# Mutating a minibinder against a PadR-family transcription regulator

The target, transcription regulator PadR N-terminal domain-containing protein: MSTRHILLGLLAGGPSHGYDLKRRHDDRFPQARPLAYGQVYTTLQRLVRDGLAEVDGTDSDGGPERTKYRATDEGARELAEWAGQIAPPAPFVANEIFAKVVVSILAGGDPDAYLRAQRAAHMARMRELTAVKTAPGADLATVLSADYALNHLDADLRWMTTTAARLTTLTAEVDSA

The starting 70-residue binder: RTWQEELAEKLPEKNFAALMDQLYNKFPEIGDFGDLTLEEMLEALGKEHGEELAKEVQKFIEEFLAKYGQ

Predicted structure:
């Protein structure tokens, strides 16, 4: 997911402070990892360096000053180009989980225990996302974004169940090399 | 706790937001160390970018907390 284009898109909707951009990103895209503050400000600095965003002034509400940013015309053009590109279809996270299962087998570990722990983590994340989509005031964009993540995590859970049931066969094949 | 979580507890939300804005704009080098504790961040900053910069960052934070802290 392109942090630079998402932040640029949020700026295109109106000038904003970096702190508020982090909050809006994390609220709008709950399926993504929350942005670290360093990522937000580093991305903003790069957008300004590249002429895609600019400082729109400073303000203070009776406290310390904060810098406001806005998208430039060049930023709006880059955003439009990016938004029109097809995102290449690809599996999301299952390749990493499978690699961990295989590595556990090769190292003499316990892939069944790993899969139980990974399933528990997936279920905990799904409970968090369900809470997000059912929160009072959740808008449709938030609900749809959470549903997208929930559908992927549910598919991962089904895949992990199948994989766990077939560990004996998988272990025999991995060890026969 | 990360240094950001520590500072967030010591400041009203608006002042913490301003600290993040001002700190990252003045000292972009800290972007490499966002997940560390305050002590670890200052140590890493001093090691990677020099003790003078680490002292400047520490002083900036301390002065900000003295002026705008709870």
């Amino acid at each position: 997911m392109s942090t630079r284009h998402i932040l640029l898109g949020l700026l295109a909707g109106g000038p904003s402070h970096g702190y508020d951009l982090k909050r809006r990103h994390d609220d709008r895209f709950p399926q993504a990892r929350p942005l670290a503050y360093g990522q937000v400000y580093t991305t903003l600095q790069r957008l300004v360096r590249d002429g895609l965003a600019e400082v729109d002034g400073t303000d203070s509400d009776g406290g310390p000053e904060r810098t406001k940013y806005r998208a430039t015309d060049e930023g709006a053009r880059e955003l439009a180009e990016w938004a029109g590109q097809i995102a290449p279809p690809a599996p999301f996270v299952a390749n990493e989980i499978f690699a961990k299962v295989v590595v556990s087998i090769l190292a003499g570990g316990d892939p069944d225990a790993y899969l139980r722990a990974q399933r528990a983590a997936h279920m905990a994340r799904m409970r968090e996302l369900t809470a997000v989509k059912t929160a009072p005031g959740a808008d449709l964009a938030t609900v749809l974004s959470a549903d997208y993540a929930l559908n992927h995590l549910d598919a991962d859970l089904r895949w992990m169940t199948t994989t766990a049931a077939r560990l004996t066969t998988l272990t025999a094949e991995v060890d026969s090399a | 706790r990360t240094w950001q979580e520590e500072l967030a507890e010591k400041l009203p939300e608006k002042n913490f937001a301003a600290l993040m804005d001002q700190l990252y704009n003045k000292f972009p080098e800290i972007g490499d160390f966002g997940d560390l504790t305050l002590e670890e961040m200052l140590e890493a900053l001093g090691k990677e970018h020099g003790e003078e910069l680490a002292k400047e960052v520490q002083k900036f934070i301390e002065e900000f907390l003295a002026k705008y802290g709870q």

The site comprised the target's helical residues Y19, R23, Y37, G38 and Y41, its D61–E65 loop, and the strand carrying R66, T67 and Y69. The binder met it mainly through helix 2, with further contacts from helices 1 and 4.

All structures and outcomes here were computed by prediction, and none was measured in an assay. Each variant was compared with the template, the best design up to that point. Mutations always refer to the binder.

## 1. E13N/A18S/Y24L/F64W

Should the binder carry E13N/A18S/Y24L/F64W, its affinity was predicted to fall sharply. Binder E13 had formed a salt bridge with target R23, which neutral asparagine cannot do, and leucine removed the ring that binder Y24 laid across target Y37, G38 and Y41. The variant could not be placed reliably, so these causes remained inferences.

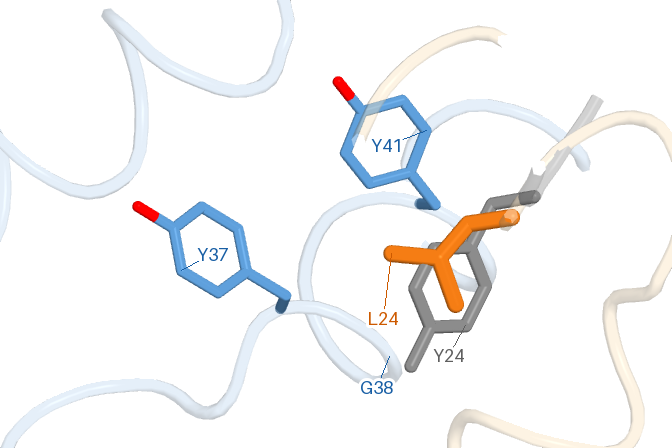
Y24L beside target Y37, G38 and Y41, with the old side chain gray, the new one orange and target residues blue. These views use one predicted model apiece and draw its polar contacts as dashes; the text goes by what most predictions agree on, which may be fewer bonds.

## 2. F16K/D21L/Y24T/F64K

Variant F16K/D21L/Y24T/F64K had far lower predicted affinity than the template. Lysines replaced binder F16, which rested against target Y19 and Y37, and binder F64, against target P64. Charges probably suited these ring surfaces poorly, though the binding mode was too uncertain to check.

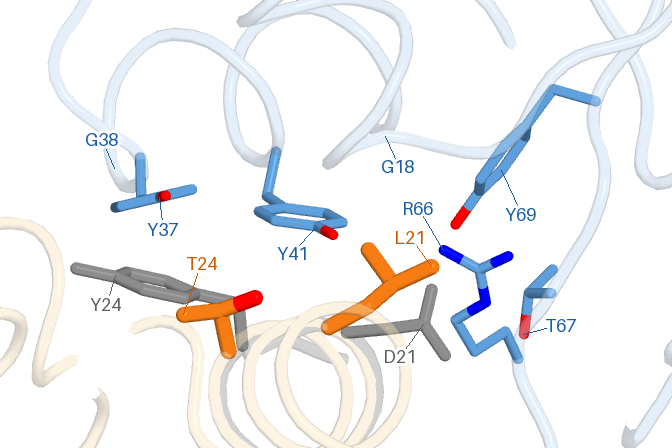
D21L and Y24T laid onto the earlier design's pose, near target Y37, G38, Y41, R66 and T67.

## 3. E13Y/F16V/A18Y/Y24I

Versus the template, E13Y/F16V/A18Y/Y24I was predicted to bind far worse. No dependable complex emerged. Tyrosine may have been too large for binder A18's place beside target P64 and R66, while positions 16 and 24 lost their rings and position 13 its charge.

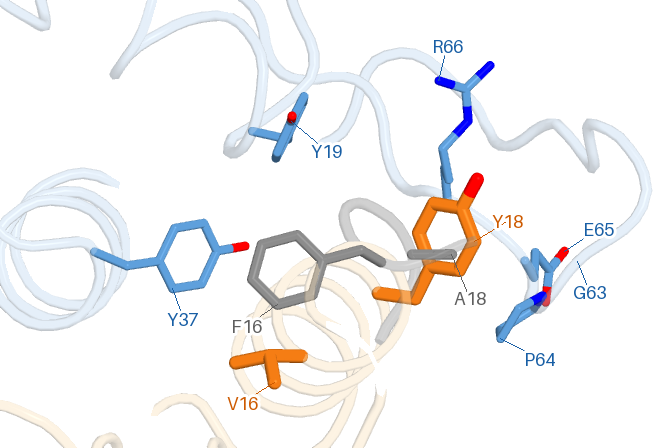
A18Y and F16V with target Y19, Y37 and G63–R66.

## 4. E13Q/K14N/Y24V/Y68R

The predicted outcome of E13Q/K14N/Y24V/Y68R was a large loss. Neutral amides could not keep the salt bridges from binder E13 and K14 to target R23 and D61, and binder positions 24 and 68 lost aromatic surface. With the placement unresolved, no single mutation could be blamed.

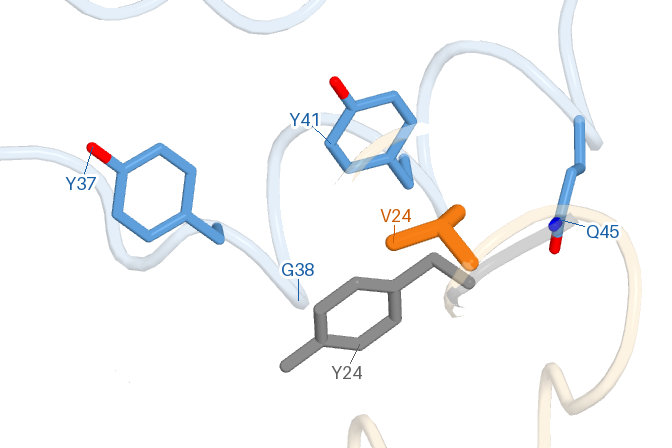
Y24V laid onto the earlier design's pose, with target Y37, G38, Y41 and Q45.

## 5. Q4E/M20I

With Q4E/M20I, the binder's affinity was expected to rise. Binder E4, in helix 1, lay against target Y37 as glutamine had, and binder I20 kept methionine's contacts with target Y37 and Y41. These unchanged partners did not explain the gain. The variant became the template.

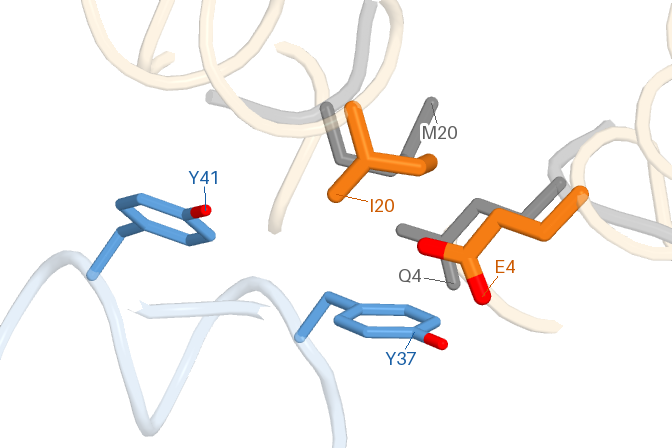
M20I and Q4E beside target Y37 and Y41.

## 6. E13I/A17G/D21G/Y24R

Variant E13I/A17G/D21G/Y24R showed a steep drop in predicted affinity. In the template, binder D21 hydrogen-bonded to target Y41 and T67, and binder A17 sat against target Y19 and R66. Glycines removed both side chains and may have loosened helix 2, while E13's charge and Y24's ring also went. The modelled arrangement was unreliable.

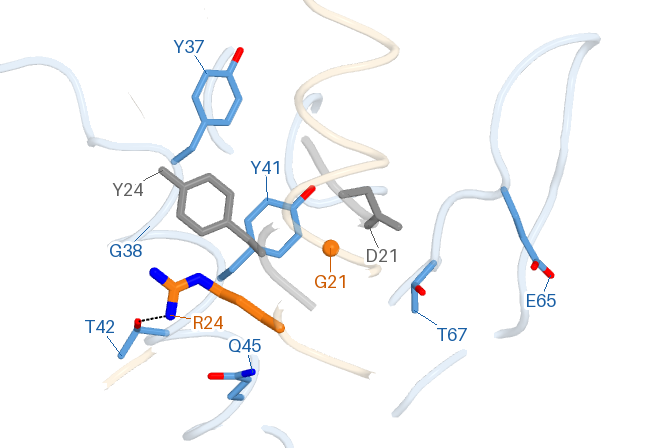
Y24R and D21G with target Y37, G38, Y41, T42, Q45, E65 and T67.

## 7. E4K/N15V/A17V/Y68W

Against the template, E4K/N15V/A17V/Y68W was modelled as binding much more weakly. The mutated positions kept their partners, and binder W68 also reached target G63. However, binder E13 and F16 both lost contact with target Y19. The branched valine at 17, itself against that tyrosine, may have nudged them away.

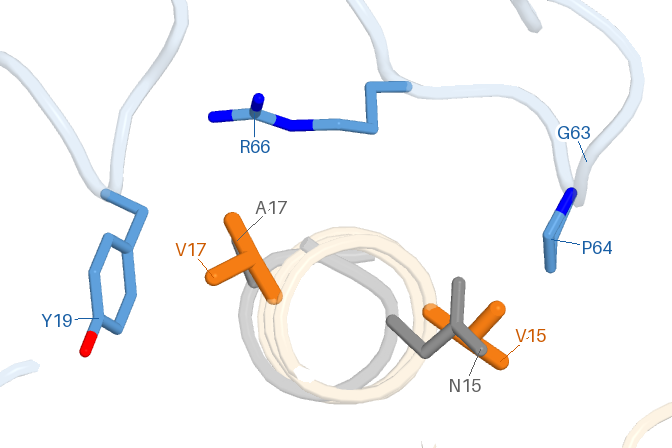
A17V and N15V with target Y19, G63, P64 and R66.

## 8. N15Y/Y24F/N25I/G31A

For N15Y/Y24F/N25I/G31A, the computed outcome was an improvement. Binder Y15 offered target P64 an aromatic ring, a common partner for proline, and binder F24 kept tyrosine's contacts with target Y37, G38 and Y41. Binder I25 traded a hydrogen bond to target Y69 for packing against target Y41 and T67, while A31, in a binder loop, turned a glancing contact with target G38 into a firm one.

Together, these nonpolar contacts apparently outweighed the lost polar ones, including binder K14's salt bridge to target D61. All four mutations were carried forward.

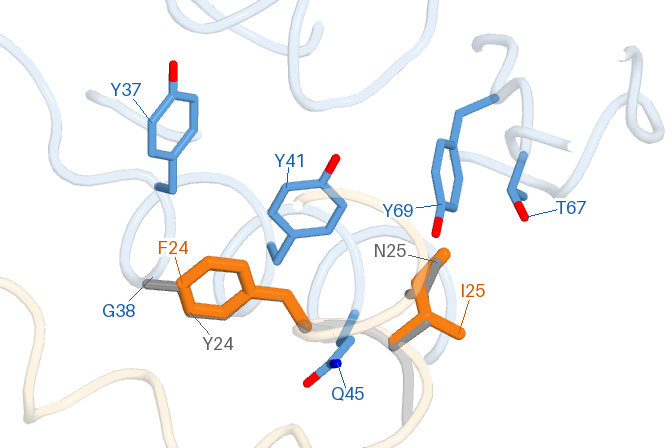
Y24F and N25I with target Y37, G38, Y41, Q45, T67 and Y69.

## 9. E5K/I20M/L38M/E48Q

Given E5K/I20M/L38M/E48Q, affinity was predicted to increase. Only binder position 20 touched the target consistently, and the restored methionine kept target Y19 and Y37 but released Y41. Binder D21 exchanged its hydrogen bond to the target's T67 backbone for bonds to the G18 and Y19 backbone. That rearrangement may have helped, although the other mutations could have acted indirectly. This became the template.

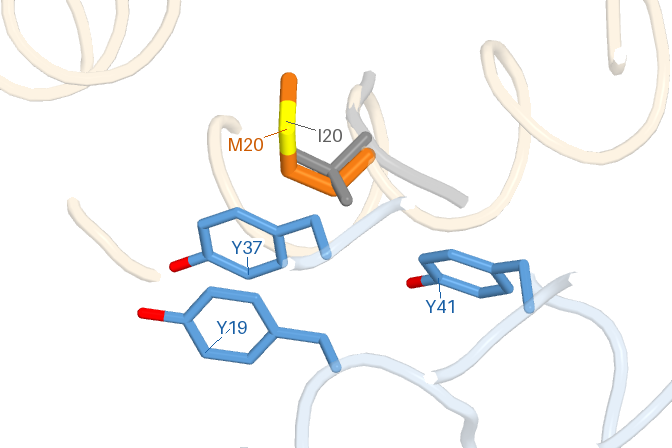
I20M beside target Y19, Y37 and Y41.

## 10. K14L/Y15N/F16L/M20T

Variant K14L/Y15N/F16L/M20T fell far below the template in predicted affinity. Binder L14 could not keep lysine's hydrogen bond to the target's D61 backbone, and binder L16 no longer reached target Y37. Binder N15 and T20 kept their partners but with smaller, more polar side chains, which probably covered the target's rings less well.

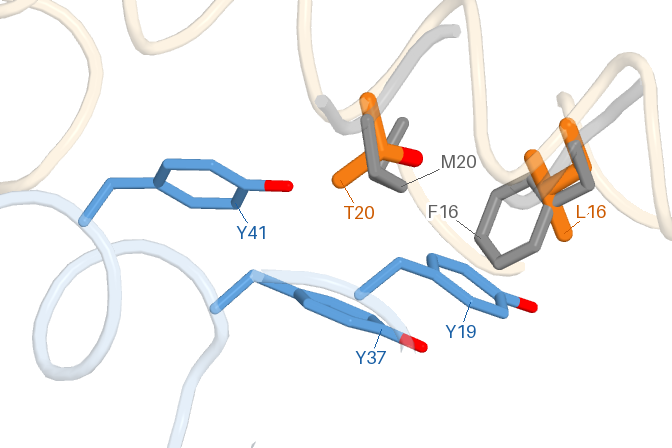
M20T and F16L beside target Y19, Y37 and Y41.

## 11. E13Q/K14Q/A17I/Q22Y

Compared with the template, E13Q/K14Q/A17I/Q22Y was expected to bind far worse. Binder E13 again lost its charge, isoleucine added bulk beside target Y19, and tyrosine replaced binder Q22, which had hydrogen-bonded to the target's E65 backbone. Any could have contributed, as the complex was left uncertain.

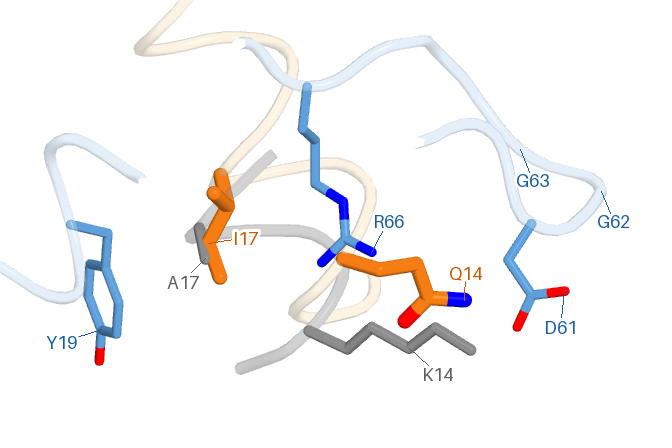
A17I and K14Q with target Y19, D61–G63 and R66.

## 12. E13R/F16M/A18Y/F24W

The modelled result of E13R/F16M/A18Y/F24W was a large loss. Arginine put a positive charge where binder E13 had paired with target R23, position 16 lost its ring, and positions 18 and 24 grew. Repulsion and crowding were plausible, but there was no trustworthy structure to confirm either.

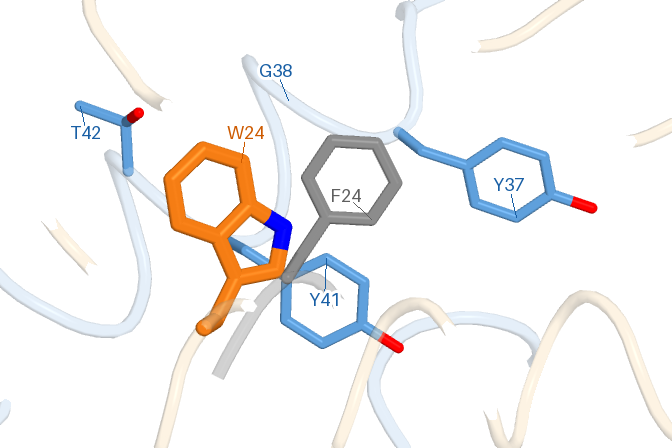
F24W beside target Y37, G38, Y41 and T42.

## 13. E4Y/A18D/D21Y/Q22S

Should the binder carry E4Y/A18D/D21Y/Q22S, its affinity was expected to drop steeply. Binder D21 had linked the target's G18–Y19 backbone, Y41 and R66, the last through a salt bridge. A bulky, neutral tyrosine was unlikely to reproduce that network, and serine at 22 was probably too short to reach target E65. The variant found no convincing placement.

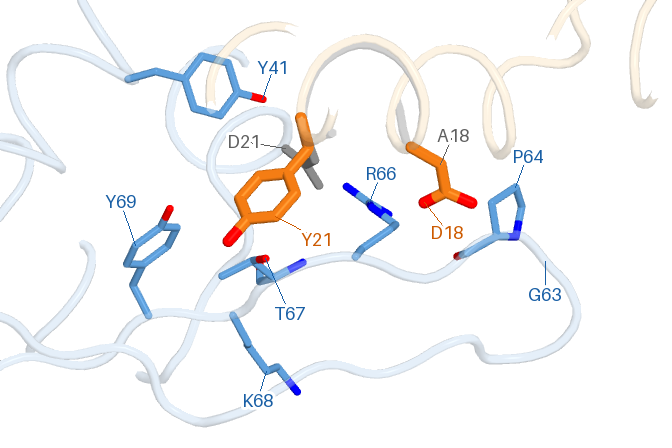
D21Y and A18D laid onto the earlier design's pose, near target Y41, P64, R66 and T67.

## 14. K14F/A18D/M20P/Y68I

Variant K14F/A18D/M20P/Y68I had greatly reduced predicted affinity. Proline at binder position 20 probably disrupted helix 2. Phenylalanine could not donate K14's hydrogen bond, and the mutations at 18 and 68 altered the surface facing target P64. Its own contacts could not be established.

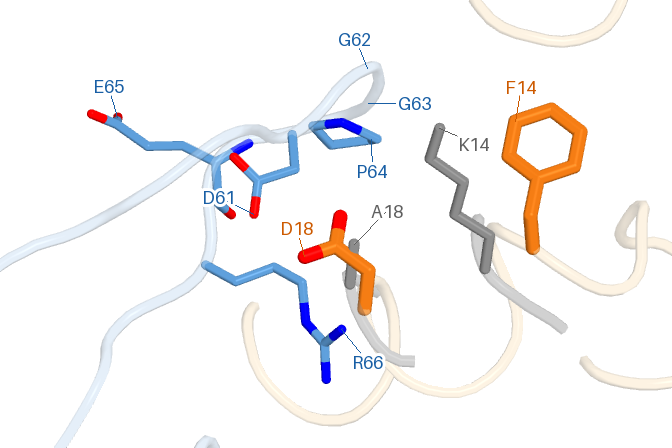
K14F and A18D laid onto the earlier design's pose, with target D61–R66.

## 15. E4Q/F16Y/Q22M/F64Y

Versus the template, E4Q/F16Y/Q22M/F64Y was predicted to bind far more weakly. Binder Q4 only grazed target Y37 and binder Y16 lost it, while binder Y64 stayed against target P64. Binder M22 gave up the hydrogen bond to target E65, and binder E13 let go of target Y19. These modest chemical changes seemed to loosen several parts of the interface together.

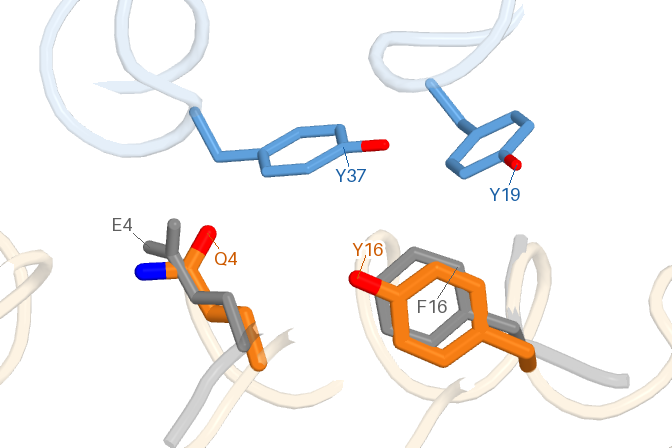
F16Y and E4Q beside target Y19 and Y37.

## 16. K14Q/F16L/A17R/A31N

The predicted outcome of K14Q/F16L/A17R/A31N was a large loss. Binder Q14 made no lasting target contact, and binder L16 again missed target Y37. Binder R17 sat close to target R23 and R66, where like charges probably repelled. A new hydrogen bond from binder N31 to target T42 did not appear to compensate.

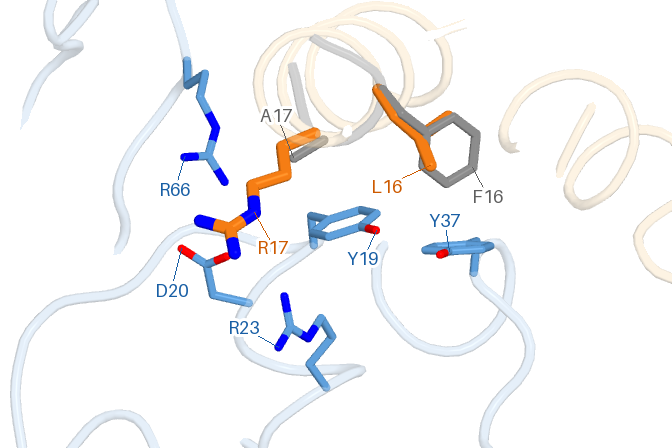
A17R and F16L with target Y19, D20, R23, Y37 and R66.

## What the predictions favored

The best design was variant 9: RTWEKELAEKLPEKYFAALMDQLFIKFPEIADFGDLTMEEMLEALGKQHGEELAKEVQKFIEEFLAKYGQ

It differed from the start by Q4E/E5K/N15Y/Y24F/N25I/G31A/L38M/E48Q and was predicted to bind far better, with a confidently modelled interface.

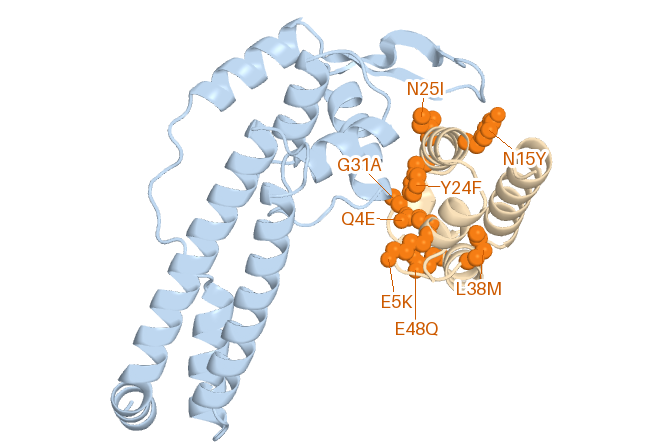
The final complex, with the target pale blue, the binder pale orange and side chains differing from the start as orange spheres.

Because mutations always came in groups, the preferences at individual positions were inferences. The predictions favored nonpolar cover for the target's Y19, Y37, G38 and Y41: phenylalanine at binder 16, methionine or isoleucine at 20, and phenylalanine or tyrosine at 24. Binder E4, I25 and A31 lined the edges. Target P64 was best served by aromatic side chains at binder 15, 64 and 68.

The favored polar anchors were binder E13, facing target Y19 and R23, and binder D21, facing target R66, Y41 and the G18–Y19 backbone. Binder K14 and Q22 supplied hydrogen bonds to the backbone of the target's D61–E65 loop, and small alanines suited binder 17 and 18.

The changes to avoid, on these predictions, were removing either acidic anchor, replacing F16, losing the ring at 24, enlarging 17 or 18, placing positive charge near the target's arginines, and putting glycine or proline into helix 2.